User: How does a binder grip a surface that mixes charged side chains, exposed backbone and hydrophobic patches, when polar groups must shed water to meet it? The target is a nucleotidyltransferase domain-containing protein from Thermosulfurimonas.

Target sequence: MVAPREIQNVEDLREFLRRFVLGRRVRIYLFGSRARGDSTETSDVDLALEGPPEEVRRLLVELSEICEESCLPQKVDLVDLNLVEESFRQRVRKEGILWAP

Starting 93-residue minibinder: SLEGFSPLAREILAMTDDEFRGFAERSQPLFVTFRRILAEASGSESPAAIVERYAARLLRRHGPEHAAALRSLSLDDMTPLRNRYFRFKLDHG

In silico complex, binder last:
């Protein structure tokens, strides 16, 4: 598994996430300005997780720690799609980009 | 209705989008912490113990202001605050 400090940019993060969810029933969507195409290099990375509630909850804690320990210059915001309104979930699926698996 | 929320939670939830943008930008570690606390609150550890552990972490990493803010909030405050932050990020992020 890649050490958190080896995650240095958005591309590193995407590749890490694909491996992070291997063998799990979790999907990760990019949303927000980077998904809409109006982001800058410094824009936040907004990620939404979808999957079985207990697994998503556990993975969110782990992923949050990894991102805090990483060398990413950007802030990473994580959303549990099980805990949001259906309209929010639908917007993420419509406007977002599936990043993982 | 904001009835039953702590004074700080009421203040934050009453912010306009412009006010909230500034606050959210300065306070992202606090919102990250709300998410983590809420994820752990379903376990066997008491809410007070979880909050204190994360307040100590905030103090070490980000200084006393965020730690004090966290300690002034209840677990019930954190769900609407997290949801406000997520809605802001979806709409404006």
């Amino acid at each position: 598994m890649v050490a958190p400090r080896e995650i240095q940019n958005v591309e590193d993060l995407r590749e890490f996430l694909r491996r992070f969810v291997l063998g799990r029933r979790v999907r990760i969507y990019l949303f927000g300005s980077r998904a809409r195409g109006d982001s800058t290099e410094t824009s936040d990375v907004d990620l939404a997780l979808e999957g079985p509630p207990e697994e998503v909850r556990r993975l969110l804690v782990e992923l949050s720690e990894i991102c805090e320990e990483s060398c990413l210059p950007q802030k990473v915001d994580l959303v549990d799609l099980n805990l949001v309104e259906e309209s929010f979930r639908q917007r993420v699926r419509k406007e977002g980009i599936l990043w993982a698996p | 209705s904001l009835e039953g929320f702590s004074p700080l939670a009421r203040e934050i939830l009453a912010m306009t989008d412009d006010e909230f943008r500034g606050f959210a930008e300065r306070s992202q570690p606090l919102f990250v912490t709300f998410r983590r606390i809420l994820a752990e609150a379903s376990g066997s550890e008491s809410p007070a113990a979880i909050v204190e552990r994360y307040a100590a972490r905030l103090l070490r990493r980000h200084g006393p202001e965020h730690a004090a803010a966290l300690r002034s909030l209840s677990l019930d405050d954190m769900t609407p605050l997290r949801n406000r932050y997520f809605r802001f990020k979806l709409d404006h992020g």

Reply: It has to replace that water with suitable partners while covering the nonpolar surface. This binder approaches mainly with helices 2 and 5. All structures and binding changes here are computed predictions, unconfirmed by measurement.

User: The first candidate has the binder mutations Val32Ala, Arg36Gln and Arg57Gln. In helix 2, Val32 makes no lasting contact and Arg36 touches target Ser64. Arg36 and helix 3's Arg57 both pair with target Glu68. Would this make the binder better?

Reply: Probably not; it looks unchanged, so the starting design remains the current lead. Gln36 hydrogen-bonds to target Ser64, and the lost salt bridges seem dispensable.

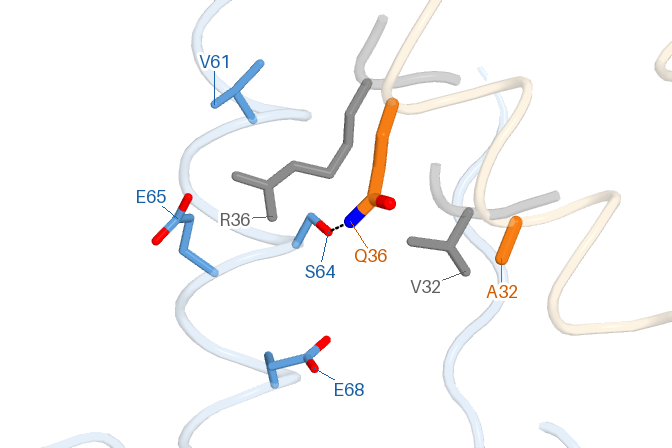
Arg36Gln and Val32Ala near target Ser64 and Glu68, with old side chains gray, new ones orange and target residues blue. In every panel, a dashed line is a polar contact in that particular model; the text goes by what most predictions agree on, which may be fewer bonds.

User: Gln28, in helix 2, touches target Lys75. Leu90, in helix 5, nestles against target Phe31, Phe88 and Arg91. Is combining Gln28Arg, Val32Tyr and Leu90Val a help, a hindrance or neither?

Reply: A predicted hindrance, so it is dropped. No reliable bound arrangement emerges, leaving the responsible mutation unclear.

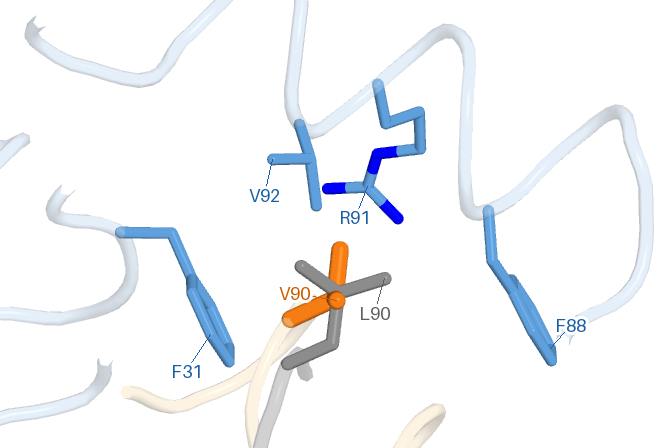
Leu90Val beside target Phe31, Phe88 and Arg91.

User: In helix 2, Arg35 hydrogen-bonds to target Ser64 and the target's Leu78 backbone, while Ile37 has no steady partner. True or false: Gln28Arg, Arg35Asn and Ile37Val together weaken binding.

Reply: False; predicted binding is far stronger, and this becomes the current lead. Arg28 still touches target Lys75, adding salt bridges to target Asp44 and Asp77 and a hydrogen bond to the target's Val76 backbone. Asn35 keeps the Leu78 bond. Arginine reaching the aspartates plausibly helps, though the mutations are not separated here.

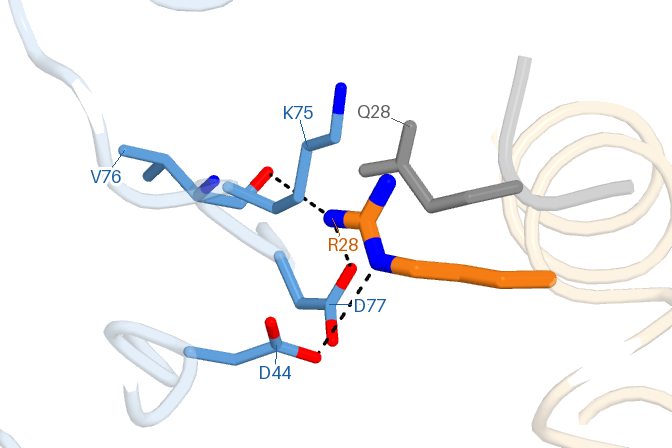
Gln28Arg among target Asp44, Lys75, Val76 and Asp77.

User: Asn83, in helix 5, grazes target Val84 and Glu85. Is Asn83Arg expected to increase affinity?

Reply: No; a large decrease is expected, so Asn83 stays. Arg83 gains a salt bridge to target Glu85, while binder Arg28 sits close to the like charge of target Lys75. A longer side chain may fit poorly, but the contacts offer no clear explanation.

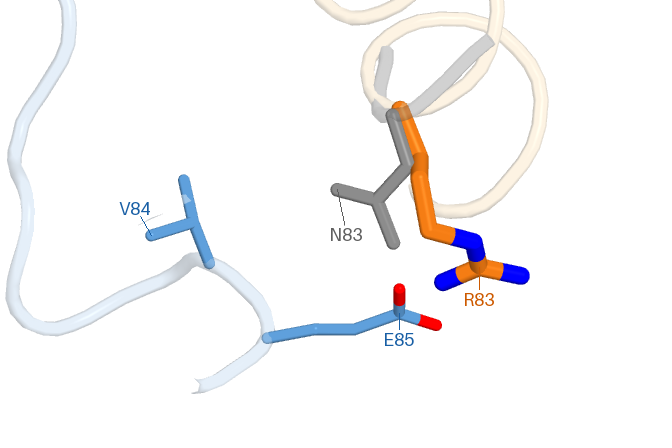
Asn83Arg beside target Val84 and Glu85.

User: Glu40, in helix 2, brushes target Val61. Lys89, in helix 5, pairs with target Asp44, Asp46 and Asp77. With Glu40Ala, Lys89Phe and Leu90Gln, would binding get stronger?

Reply: No, it is predicted to weaken sharply, and the current lead stands. The complex cannot be modelled with confidence. Taking a positive charge from the aspartate cluster is a plausible cause.

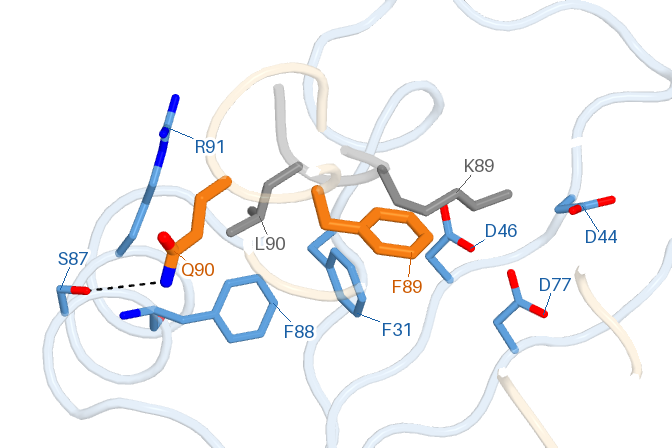
Lys89Phe and Leu90Gln near target Asp44, Asp46, Asp77 and Phe88.

User: Arg28 bridges to the target's aspartates, helix 3's Arg61 to target Glu68, and helix 5's Arg87 to target Glu85. Would Arg28Thr, Arg61Tyr and Arg87Glu make the binder better?

Reply: Probably not; it looks worse and is set aside. Thr28 touches only target Lys75, and the other new residues find no stable partner. The lost charge pairs likely matter.

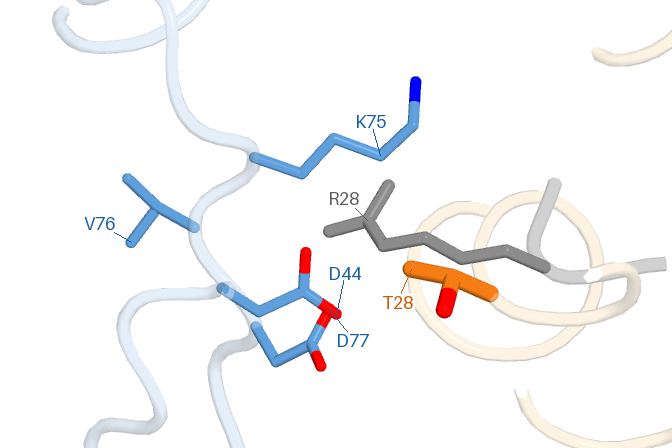
Arg28Thr near target Asp44, Lys75 and Asp77.

User: What is your verdict on Arg28Tyr, Asn35Ser and Leu90Met? The old residues engage the target's aspartates, Leu78 backbone and phenylalanines, respectively.

Reply: A hindrance, by prediction, so none is kept. Ser35 preserves the backbone bond, and Met90 retains leucine's contacts while adding target Val92. Tyr28 touches only target Lys75, making the missing salt bridges the likeliest cause.

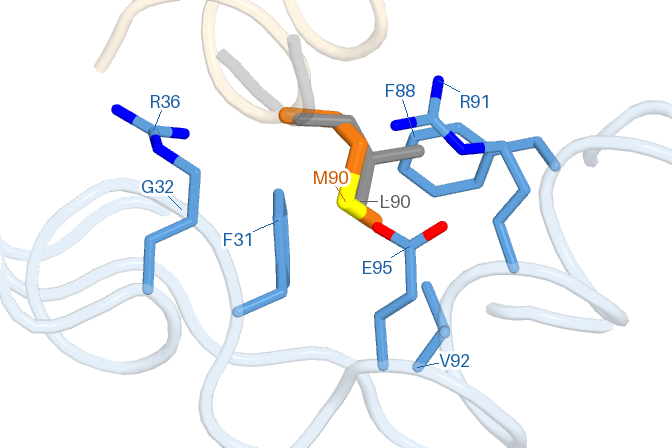
Leu90Met among target Phe31, Phe88, Arg91 and Val92.

User: True or false: Arg57Gly, Lys89Ser and Leu90Arg weaken binding. They replace the binder's partners for target Glu68, the aspartates and the phenylalanines.

Reply: True; predicted binding is much weaker, and the candidate is discarded. Its placement is uncertain. Serine cannot supply lysine's charge, and Arg90 might repel target Arg91.

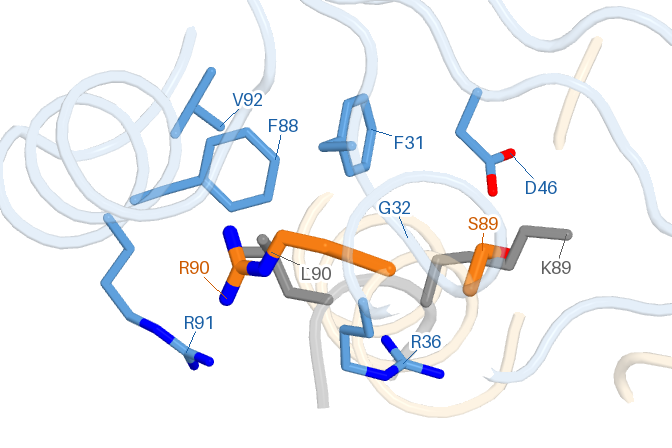
Leu90Arg and Lys89Ser, overlaid on the current lead's pose, near target Asp46, Phe88 and Arg91.

User: Is Asn83Gln, at that light contact with target Val84 and Glu85, expected to increase affinity?

Reply: No; a large decrease is expected, and asparagine stays. Gln83 rests against target Glu85, which does not explain the loss. Since arginine also fares badly, length may matter more than charge.

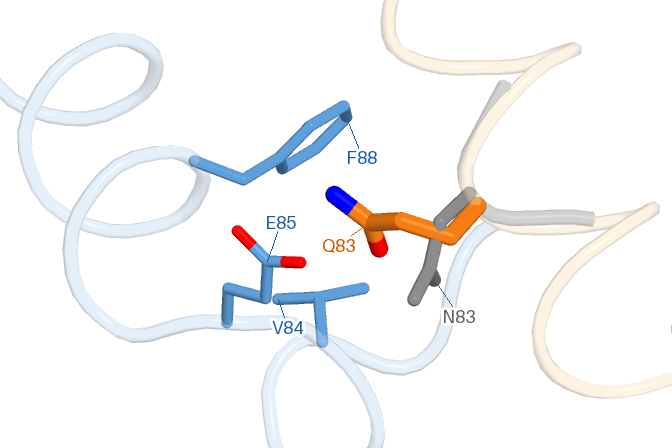
Asn83Gln beside target Val84, Glu85 and Phe88.

User: Pro80, in helix 5, has no persistent target contact. If the binder carried Pro80Ala, would binding get stronger?

Reply: Yes, it is predicted to, and this becomes the current lead. Ala80 makes no steady contact either. Binder Arg36 now touches target Val61, while binder Arg82 leaves target Leu83. Alanine generally suits helices better than proline, so the benefit may be structural.

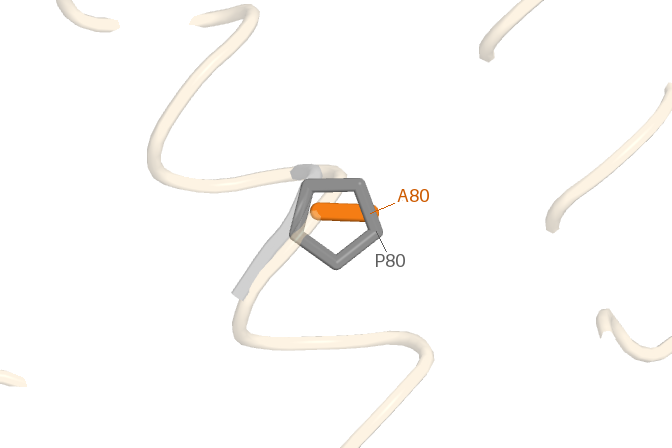
Pro80Ala, with no target residue close enough to draw.

User: Thr33 and Phe34 in helix 2, and Leu70 in helix 4, also lack steady target contacts. Would Thr33Ser, Phe34Leu and Leu70Val improve the binder?

Reply: Probably, yes, and all join the current lead. None engages the target directly. Binder Arg82 and Tyr85 settle against target Leu83 and Asp77, respectively, while other contacts disappear, including binder Arg57's salt bridge to target Glu68. The helices may repack slightly, but no single mutation can take credit.

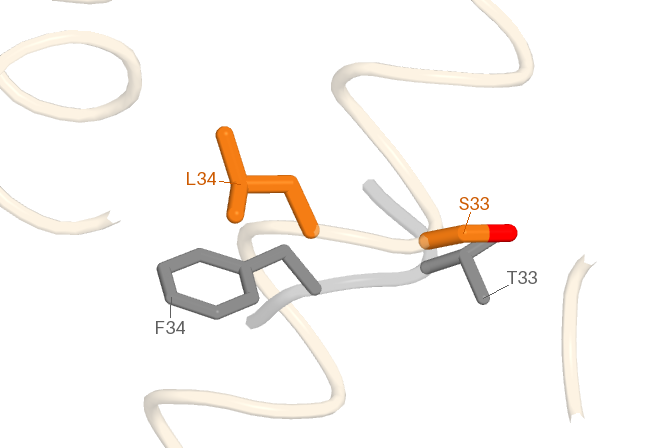
Thr33Ser and Phe34Leu, with no target residue nearby.

User: Phe86, in helix 5, lies against target Phe31, Val79 and Phe88. Lys89 holds the target's aspartates, and Leu90 its phenylalanines. Do Phe86Leu, Lys89His and Leu90Phe help, hinder or neither?

Reply: They are predicted to hinder severely and are dropped. No dependable binding geometry emerges. Histidine, shorter and mostly neutral, probably replaces lysine poorly, though the reshaped hydrophobic residues could contribute.

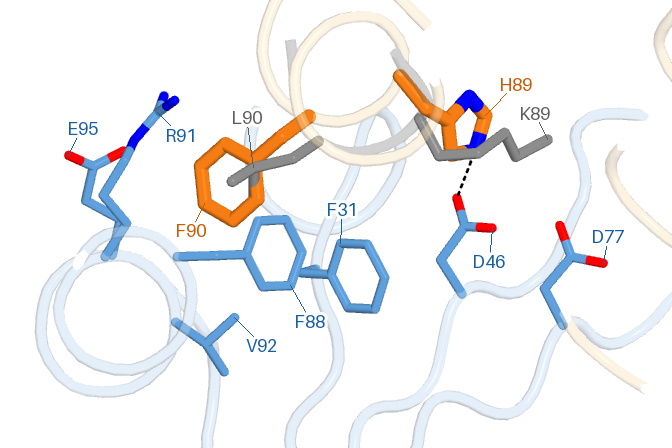
Leu90Phe and Lys89His near target Phe31, Asp46, Asp77 and Phe88.

User: True or false: Leu90Gln alone, replacing the leucine against target Phe31, Phe88 and Arg91, weakens binding.

Reply: False; predicted binding barely shifts, and Leu90 stays. Gln90 keeps those contacts and adds hydrogen bonds to target Arg91 and the target's Phe88 backbone, perhaps offsetting the cost of burying an amide. This suggests it is not the main problem in the Lys89Phe candidate.

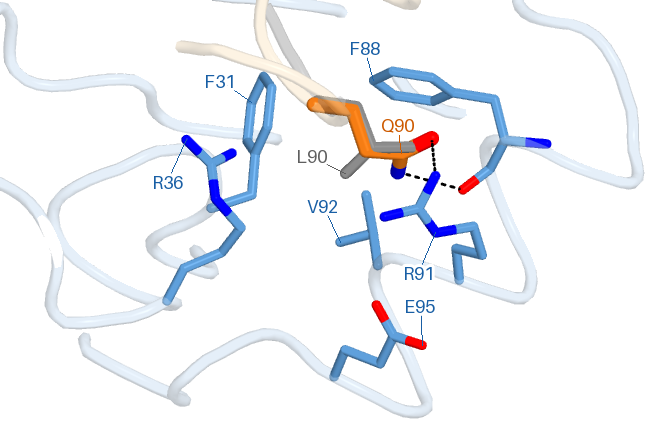
Leu90Gln among target Phe31, Phe88 and Arg91.

User: Asn35 hydrogen-bonds to the target's Leu78 backbone. Is Asn35Leu expected to increase affinity?

Reply: No; a large decrease is expected, so Asn35 remains. Leu35 finds no lasting contact. It is similar in size, but its side chain cannot hydrogen-bond, probably leaving the target's strand without a polar partner.

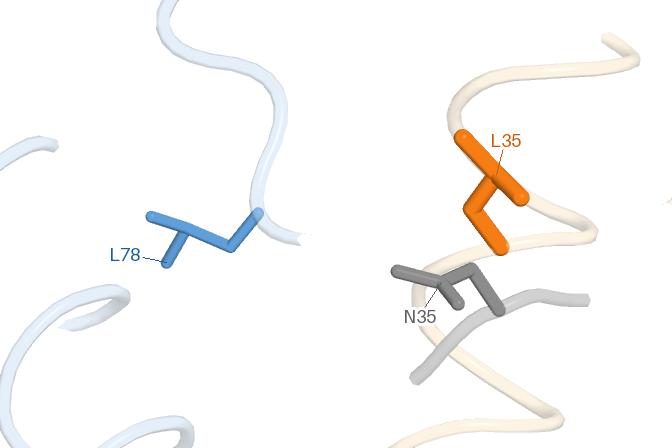
Asn35Leu beside target Leu78.

User: Gly43 sits in a binder loop without a steady target partner. With Gly43Pro, would binding get stronger?

Reply: No, modelled binding stays about the same, and glycine is retained. Pro43 gains no contact, and the loop apparently tolerates its rigidity.

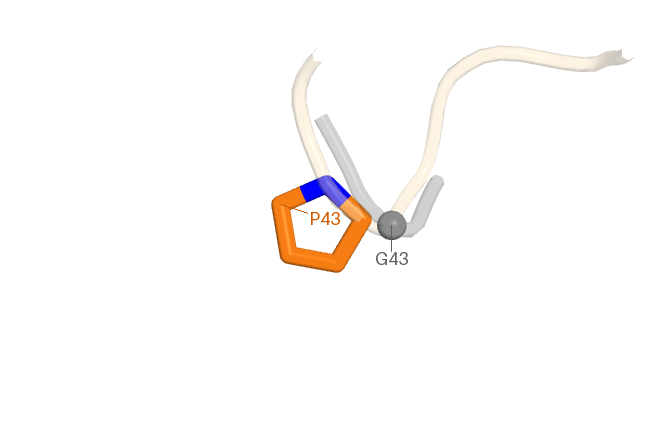
Gly43Pro, with no target residue in range.

User: Arg28 engages target Asp44, Asp77, Lys75 and the Val76 backbone. Would Arg28Ser make the binder better?

Reply: Probably not; it looks far worse and is not kept. Ser28 manages only a hydrogen bond to target Asp44, and binder Arg82 and Tyr85 lose some packing. This isolated change supports the inference that a long, positive side chain matters here.

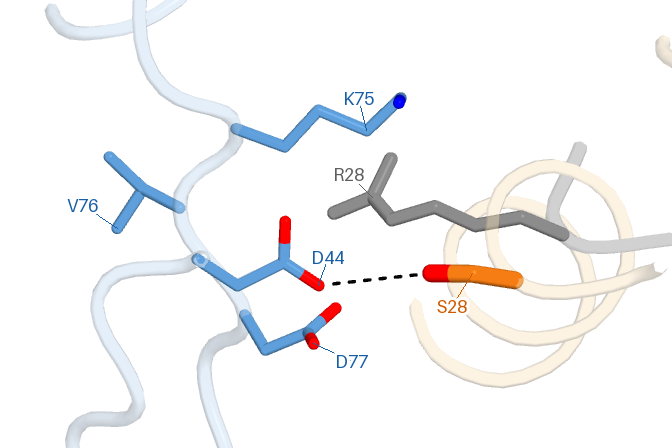
Arg28Ser near target Asp44, Lys75, Val76 and Asp77.

User: Which design is best overall?

Reply: The one carrying Gln28Arg, Thr33Ser, Phe34Leu, Arg35Asn, Ile37Val, Leu70Val and Pro80Ala. It is predicted to bind far better than the start, with a confidently modelled interface.

Final sequence: SLEGFSPLAREILAMTDDEFRGFAERSRPLFVSLNRVLAEASGSESPAAIVERYAARLLRRHGPEHAAAVRSLSLDDMTALRNRYFRFKLDHG

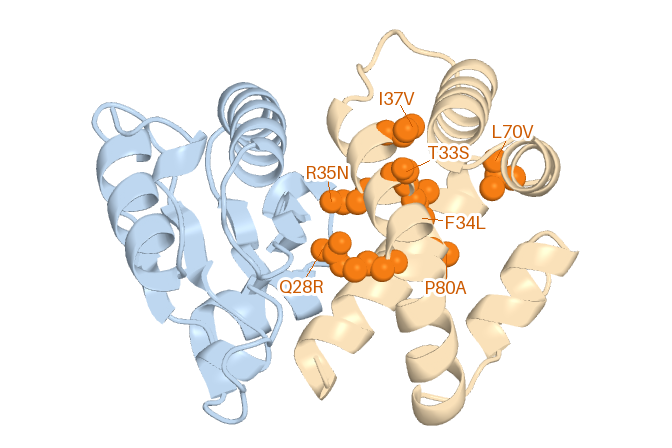
The final complex, with the target pale blue, the binder pale orange and mutated side chains as orange spheres.

User: What does this target want from a binder?

Reply: The predictions favor long, positive side chains, Arg28 and Lys89, facing the target's cluster of Asp44, Asp46 and Asp77. Every candidate that removes either fares worse, although Lys89 never changes alone. They also favor a hydrogen-bonding residue, such as Asn35, against the target's Leu78 backbone.

Binder Phe86 and Leu90 cover the patch around target Phe31 and Phe88, with glutamine tolerated at 90. Away from direct contact, the predictions prefer alanine to proline at 80, and the smaller residues at 33, 34 and 70 as a group.

They argue against losing the positive charges at 28 and 89, placing leucine at 35, or lengthening binder Asn83, even when that adds a salt bridge.